# A helical minibinder for a DUF3800 protein, change by change

A cysteine marks one edge of the binding site on this DUF3800 domain-containing protein from Streptosporangiaceae. It sits near the start of one of the two target helices that form most of the site. The binder is a helical miniprotein of 64 residues. All structures here are computed, so every effect on binding is a prediction rather than a measurement.

Target sequence: MNPPHFAYVDESMRVSSGLYLMAAVLVPPTCAEGYRAVLRGLLLRNQRRLHWRDEKDKRRVQLVEAIGALRPCGIVVIGTGLDRGRQERARRKCMERLLWELSNRDIGEVVFESRGPQLDASDRKMIDIMRIRSMLPDRIRAAWRNPIADPLVWMPDIVAGAASLAEIGEESLVKALGRGVLIERISID

Starting binder: NENIIRTIIKLAKQLAPLLIKLYKSPKSGNGMSKEEIEEIIEQIIVYIVAIIILLKFLRREKKQ

Predicted complex (target, then binder):
């Protein structure tokens, strides 16, 4: 019997384009150490983590090409129509859709990058509400990780970055990630 | 560069026991399931792909 997969999740925003993104990368446990090795090997000497926002265009291509060679499986939920005062609504809608999509997969744990105890607690409340409403099964656990401790949390950040560029017309990086990364669009309205 | 080389060596060292386990599987009669064999093969493939990716990145880093 194969152990269930882990889903590593991160969000991204492009407010100027009205976009909120939440990306999940599905990692089989047997592949996890290979993925970590690639991610750690991509670090520059002065880096402790990969972070899409801090990378220049040439570097972003290199990162996406390396990750795409691993043929990752993932889901990106893209919320359109984001207005400046509705970011929490956008997060809630994207997270609900993403977790519902993950519930249809062989996922045992969803791992978020920790944003501190207050924000993590807010995410826990949202997840608990989804369980009460039968939108997320109890078997799927949630966890929060420090990005310095686990490079796997860097993968969804890079995936979200590539997907964000596709939404404004630059599709080459999303295509390099491959067909295993599915994109779902929703309206924030 | 030294971090990349060290990582490649570590991955290569991890391949040997996986290959030995596959080689011995039919002869030992240890009864590995189809799922166990598939998991070992998948892990081997990921390690090989990871080594290839890291070698390509090492060459690009020298050229700047």
């Amino acid at each position: 019997m194969n152990p269930p997969h882990f889903a590593y999740v991160d969000e991204s925003m492009r407010v100027s384009s009205g976009l909120y993104l939440m990306a999940a990368v599905l990692v089989p446990p047997t592949c996890a150490e290979g993925y970590r090795a690639v991610l750690r090997g991509l670090l520059l000497r002065n880096q402790r983590r990969l972070h899409w926002r801090d990378e220049k265009d040439k570097r972003r291509v290199q990162l996406v090409e390396a990750i795409g060679a691993l043929r990752p499986c993932g889901i990106v939920v893209i919320g359109t129509g984001l207005d400046r005062g509705r970011q929490e609504r956008a997060r809630r809608k994207c997270m609900e859709r993403l977790l519902w999509e993950l519930s249809n997969r062989d996922i045992g744990e969803v791992v978020f990058e920790s944003r501190g105890p207050q924000l993590d607690a807010s995410d826990r409340k949202m997840i608990d509400i989804m369980r009460i409403r039968s939108m997320l099964p109890d078997r799927i656990r949630a966890a929060w990780r420090n990005p310095i401790a686990d490079p796997l949390v860097w993968m969804p950040d890079i995936v979200a970055g590539a997907a964000s560029l596709a939404e404004i017309g630059e599709e080459s990086l999303v295509k390099a990630l491959g067909r295993g990364v599915l994109i779902e669009r929703i309206s924030i309205d | 560069n030294e971090n990349i080389i060290r990582t490649i060596i570590k991955l290569a060292k991890q391949l040997a026991p996986l290959l030995i386990k596959l080689y011995k599987s039919p002869k030992s009669g240890n009864g590995m399931s189809k799922e166990e064999i598939e998991e070992i093969i998948e892990q081997i493939i990921v390690y090989i792909v990871a080594i290839i990716i890291l070698l390509k990145f090492l060459r690009r880093e020298k050229k700047q």

Each mutant is built on, and compared with, the best design so far, called the reference. Changes are always to the binder.

## The central helix face and its rim

What happens with Tyr47→Gly and Ala50→Thr, in the binder's second helix?

Prediction: The mutant ranks worse than the starting design, which stays the reference. Tyr47 rests against target Gly34, and Ala50 grazes target Gly34 and Val38. The mutant cannot be placed reliably on the target. Losing the ring, putting a flexible glycine in a helix or crowding position 50 could each be responsible.

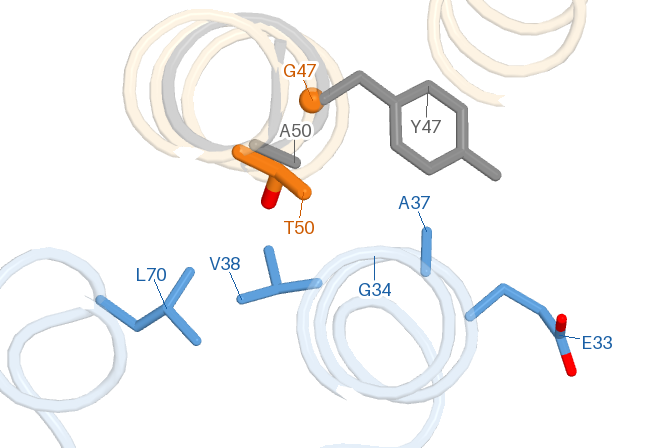
Tyr47→Gly and Ala50→Thr are overlaid on the earlier pose near target Gly34, Ala37 and Val38, with old side chains gray, new ones orange and target residues blue. Each close-up shows one of several predicted models, with close polar atoms joined by dashes; the text follows the consensus of the predictions, so the two can differ.

How do Leu11→Met in the first helix and Phe57→Trp in the second fare?

Prediction: They rank about level with the reference and are not kept. Methionine lies against target Ala37 as leucine does. Tryptophan retains the contacts with target Leu42 and Gln62 and adds Arg59, while binder Ile4 loses its packing on target Gly41. Position 57 seems to have room for a larger ring.

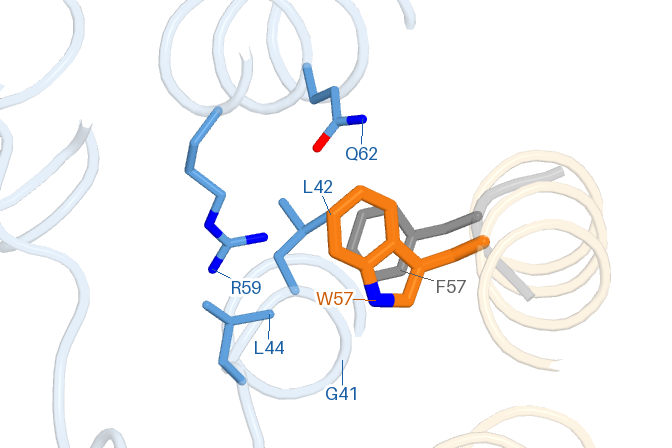
Phe57→Trp is shown with target Leu42, Arg59 and Gln62.

What does Lys10→Phe do in the first helix?

Prediction: Modelled binding is essentially unchanged, and lysine stays. Neither side chain makes lasting contact with the target, so the added hydrophobic surface has no partner there. Binder Ile4 again slips off target Gly41.

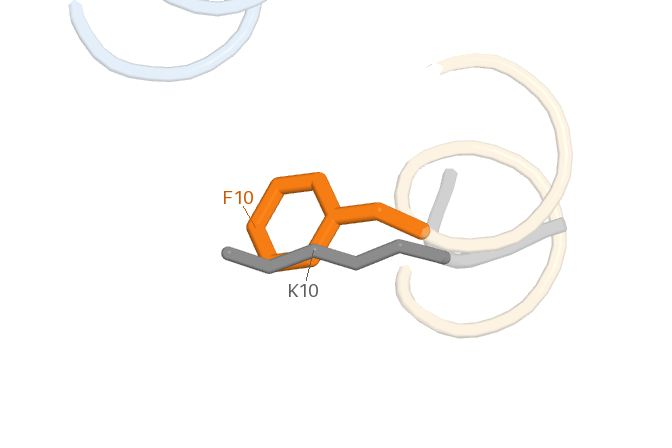
Lys10→Phe is shown, with no target residue near enough to draw.

And Glu35→Gly, in the second helix?

Prediction: This change is computed to be neutral and is set aside. Glutamate only brushes target Met1 and Asn2, and glycine has no stable contact. Binder Glu39 also leaves target Asn2, suggesting that these contacts contribute little.

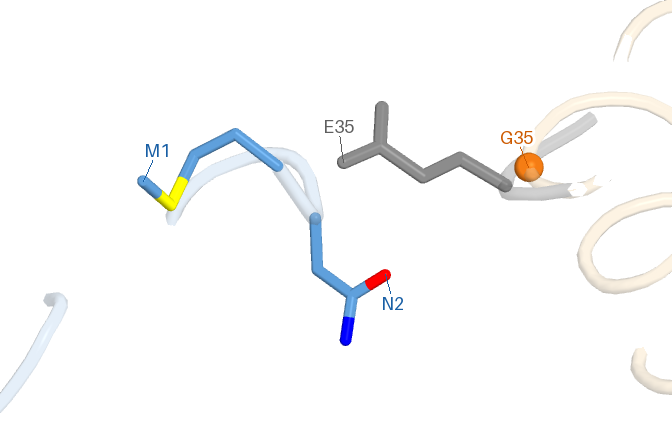
Glu35→Gly appears beside target Met1 and Asn2.

Does Ile4→Val matter, near the start of the first helix?

Prediction: The mutant scores about the same, so the reference stands. Isoleucine sits against target Gly41, whereas valine, one carbon smaller, hardly reaches it. That side-chain contact appears dispensable.

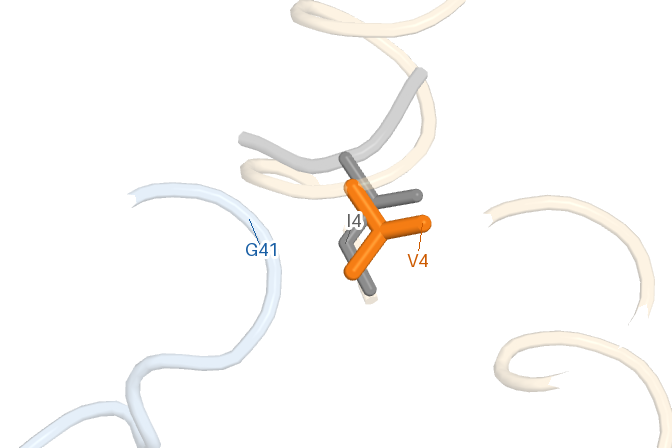
Ile4→Val is shown next to target Gly41.

What comes of pairing Leu11→Met with Glu39→Gln in the second helix?

Prediction: The modelled interaction holds steady, and the pair is dropped. Met11 again preserves the contact with target Ala37. Where Glu39 leans on target Asn2, the glutamine amide forms a hydrogen bond to it. Such a bond at a chain end may gain little over bonding to water.

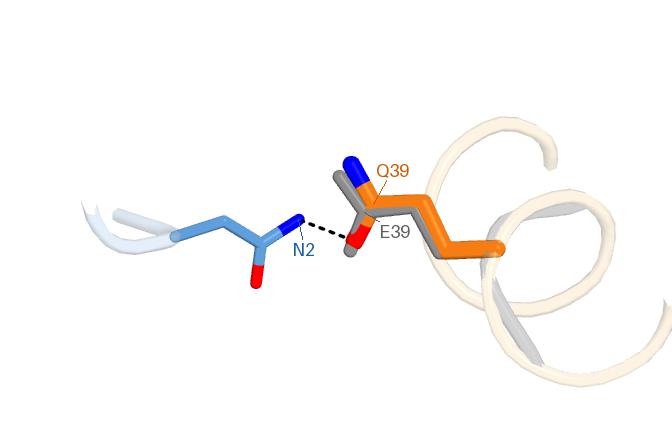
Glu39→Gln is shown with target Asn2, the old binder overlaid on the new pose.

What about Glu35→Ala and Arg60→Glu, at opposite ends of the second helix?

Prediction: The ranking hardly moves, and neither is adopted. The light touch of Glu35 on target Met1 and Asn2 disappears, as do the salt bridge from Arg60 to target Glu65 and the packing of binder Ile4 on target Gly41. Neither new residue finds a steady partner. Even with a charge reversed, the bridge seems expendable.

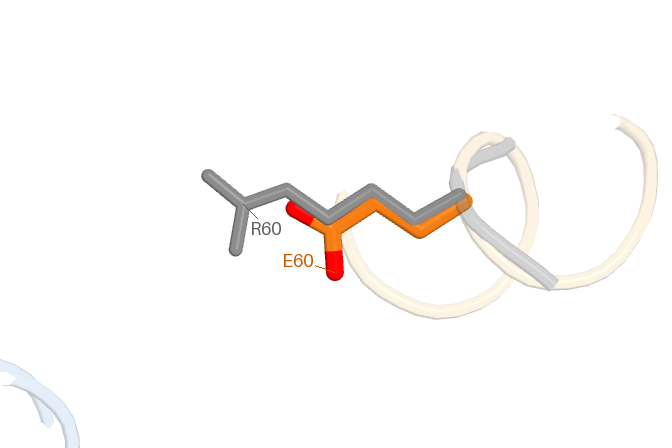
Arg60→Glu is shown with the old binder overlaid on the new pose and no target residue close enough to draw.

## Around target Thr30 and Cys31

How does Gln43→Glu, in the second helix, compare?

Prediction: It scores on a par with the reference and is not retained. Glutamate settles against target Thr30, which glutamine only skims. Meanwhile binder Asn3 loses its hydrogen bond to the backbone of target Arg40, and binder Ile4 its packing on target Gly41. These shifts may cancel or may all be minor.

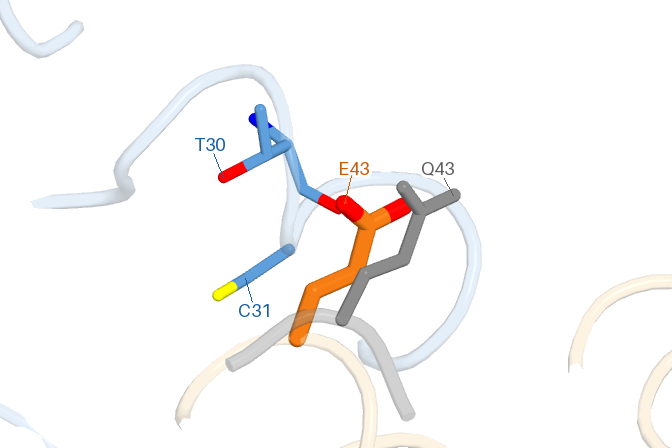
Gln43→Glu appears with target Thr30 and Cys31.

What follows from Val46→Thr, one turn farther along?

Prediction: The change is predicted to boost binding, and this mutant becomes the reference. Threonine has valine's branched shape, with a hydroxyl replacing a methyl, and meets the same target residues: Cys31, Gly34 and Tyr35. The differences lie nearby. Binder Glu42 gains a hydrogen bond to target Thr30, binder Tyr47 reaches target Glu33, and binder Ala50 closes on target Gly34, while binder Glu39 leaves target Asn2. A subtle reseating of the helix is a plausible cause.

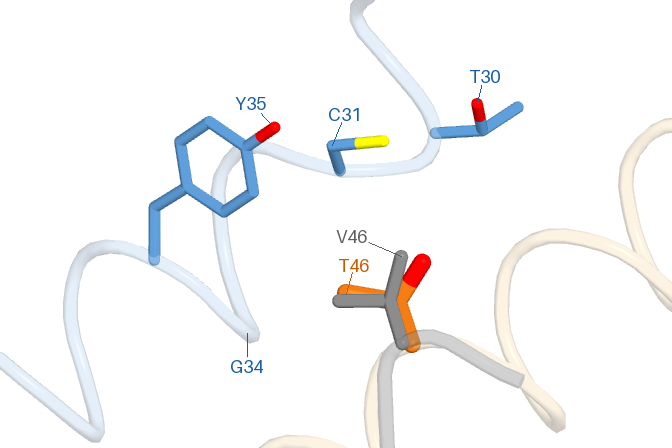
Val46→Thr is shown among target Thr30, Cys31, Gly34 and Tyr35.

## Between the target helices and along their charged edge

What is the effect of Arg60→Ala together with Gln64→Glu, at the binder's tail?

Prediction: Computed binding stays about the same, and the pair is not kept. Alanine gives up the salt bridge to target Glu65. Residue 64, previously just in reach of target Gln62, now forms one with target Lys58. One peripheral charge pair replaces another.

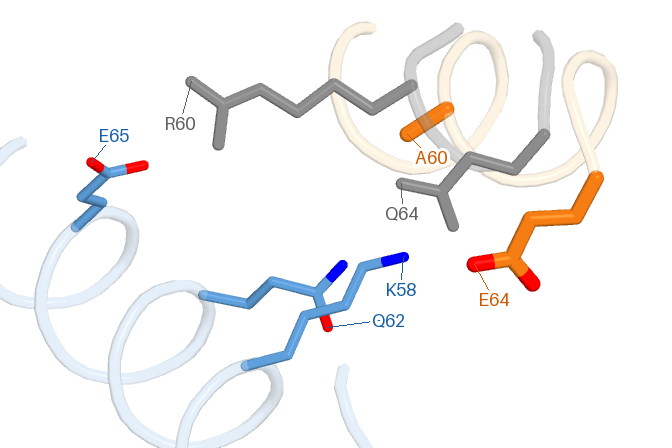
Arg60→Ala and Gln64→Glu are shown with target Lys58, Gln62 and Glu65.

How does the second helix respond to Ile53→Val?

Prediction: The modelled interaction gets weaker, so isoleucine stays. It spans a hydrophobic patch of target Val38, Ala66, Ala69 and Leu70, of which valine retains only Ala66. The extra carbon probably lets the side chain bridge both target helices.

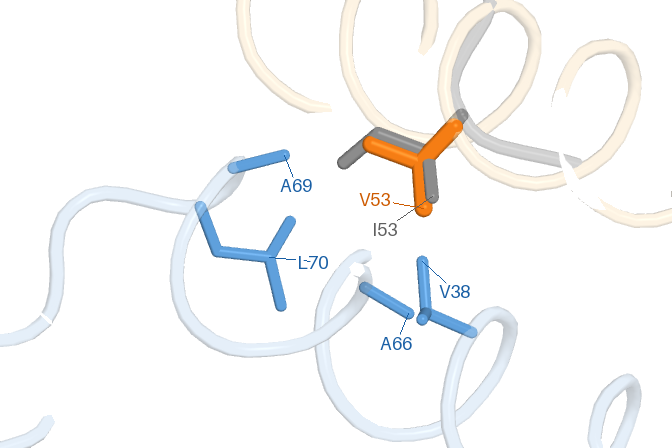
Ile53→Val is shown with target Val38, Ala66, Ala69 and Leu70.

Where do Thr7→Ser and Leu54→Val, one in each helix, leave the design?

Prediction: It scores far below the reference, and both are discarded. Thr7 lies on target Ala37 and Leu54 on target Gly41, but the mutant has no dependable bound arrangement. Both replacements are smaller, and such tiny target residues may need the binder to supply the bulk. The two effects cannot be separated.

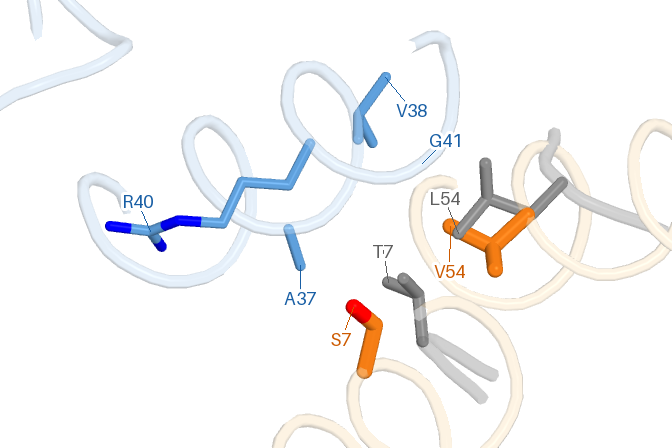
Thr7→Ser and Leu54→Val appear near target Ala37, Val38, Arg40 and Gly41.

What does Phe57→Asp do?

Prediction: It is computed to be highly unfavorable and is rejected. The phenylalanine ring nestles against target Leu42 and Gln62; with aspartate, the binder's placement becomes uncertain. A short, charged side chain likely fails to fill that space and is costly to bury beside a leucine.

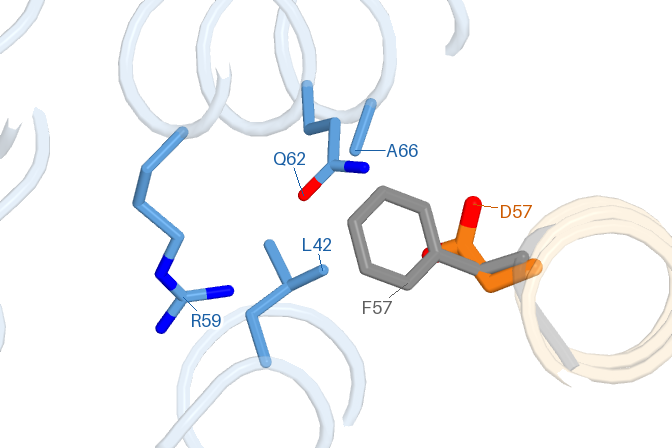
Phe57→Asp is overlaid on the earlier pose with target Leu42, Arg59, Gln62 and Ala66.

## The two ends of the interface

How do Glu39→Gln and Gln43→Arg fare together?

Prediction: The mutant ranks better and becomes the reference, carrying both changes alongside Thr46. Residue 39 rests on target Thr30 before and after. Gln43 also lies against Thr30 in the outgoing reference, whereas arginine only grazes it and target Pro29. These contacts do not explain the gain. The more positive charge might matter, though Glu39→Gln brings no benefit in its earlier pairing.

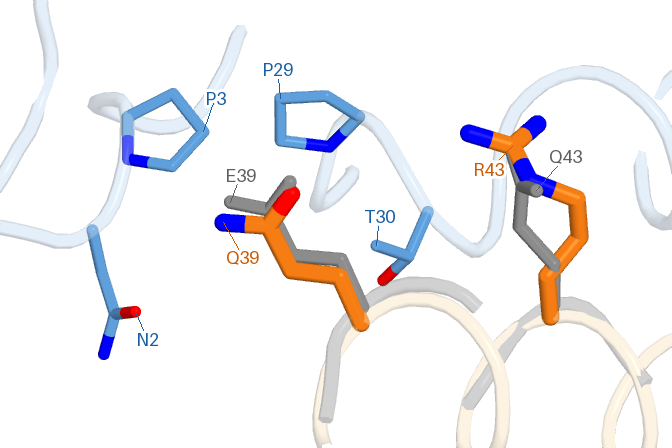
Glu39→Gln and Gln43→Arg are shown with target Asn2, Pro3, Pro29 and Thr30.

What about Glu42→Gln and Val49→Ala, also in the second helix?

Prediction: The result is roughly a tie, leaving the reference in place. Glutamine preserves the hydrogen bond to target Thr30 and packs against Thr30 and Cys31, so that bond apparently needs no charge. Alanine loses valine's faint contact with target Ala69 and Leu70. Binder Glu35 gains a hydrogen bond to the backbone of target Met1.

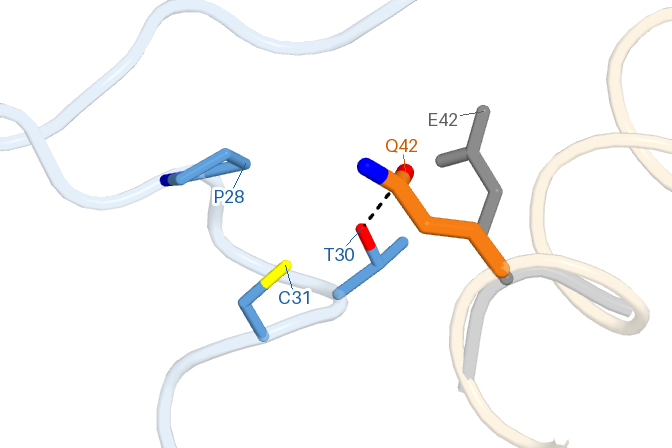
Glu42→Gln appears with target Pro28, Thr30 and Cys31.

What happens when Ile4→Ala accompanies Phe57→Tyr?

Prediction: The modelled interaction gets stronger, and both are kept. Tyrosine maintains the ring contacts with target Leu42 and Gln62 and adds a hydrogen bond to target Arg59. At position 4, packing on target Gly41 gives way to a hydrogen bond between the two backbones, perhaps because alanine allows a closer approach. Binder Asn3 now lies on Gly41 and moves its hydrogen bond from the backbone of target Arg40 to that of Leu43. Binder Gln64 bonds to target Lys58, while binder Ala50 loses its packing on target Gly34. Either change, or both, could account for the gain.

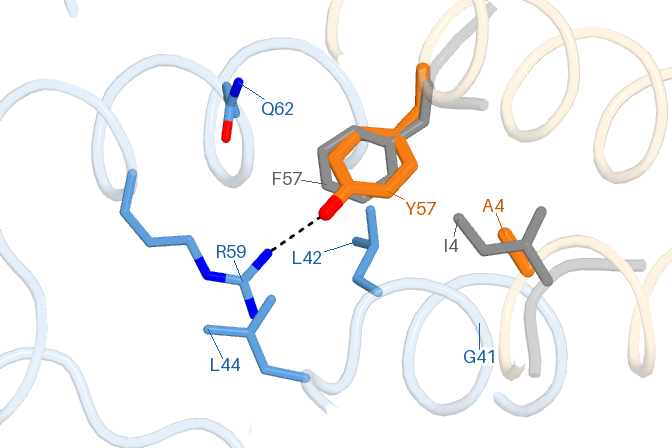
Ile4→Ala and Phe57→Tyr are shown with target Gly41, Leu42, Arg59 and Gln62.

## The whole interface

This last mutant is the best design overall. It carries Ile4→Ala, Glu39→Gln, Gln43→Arg, Val46→Thr and Phe57→Tyr, ranks far better than the start, and has a confidently predicted interface.

Final binder: NENAIRTIIKLAKQLAPLLIKLYKSPKSGNGMSKEEIEQIIERIITYIVAIIILLKYLRREKKQ

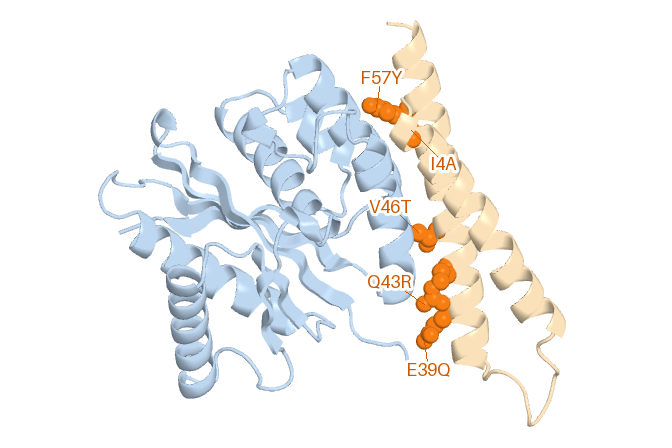
The final complex has the target in pale blue and the binder in pale orange, with side chains that differ from the start as orange spheres.

The predictions favor a binder whose second helix supplies substantial hydrophobic side chains. Position 53 suits isoleucine, which reaches across target Val38, Ala66, Ala69 and Leu70. Position 57 suits an aromatic ring against target Leu42 and Gln62, with tyrosine also bonding to Arg59. Binder Tyr47, Leu54 and Thr7 cover the small target residues Gly34, Gly41 and Ala37, respectively, and look worth preserving, although that evidence comes from paired changes.

Near target Cys31, threonine is favored over valine at binder position 46. Gln39 with Arg43, and a small Ala4 with Tyr57, are favored as pairs. Changing the outlying salt bridges or adding a ring that misses the target makes little predicted difference. The changes to avoid are shortening Ile53, putting aspartate at 57, shrinking Thr7 and Leu54 together, and combining glycine at 47 with threonine at 50.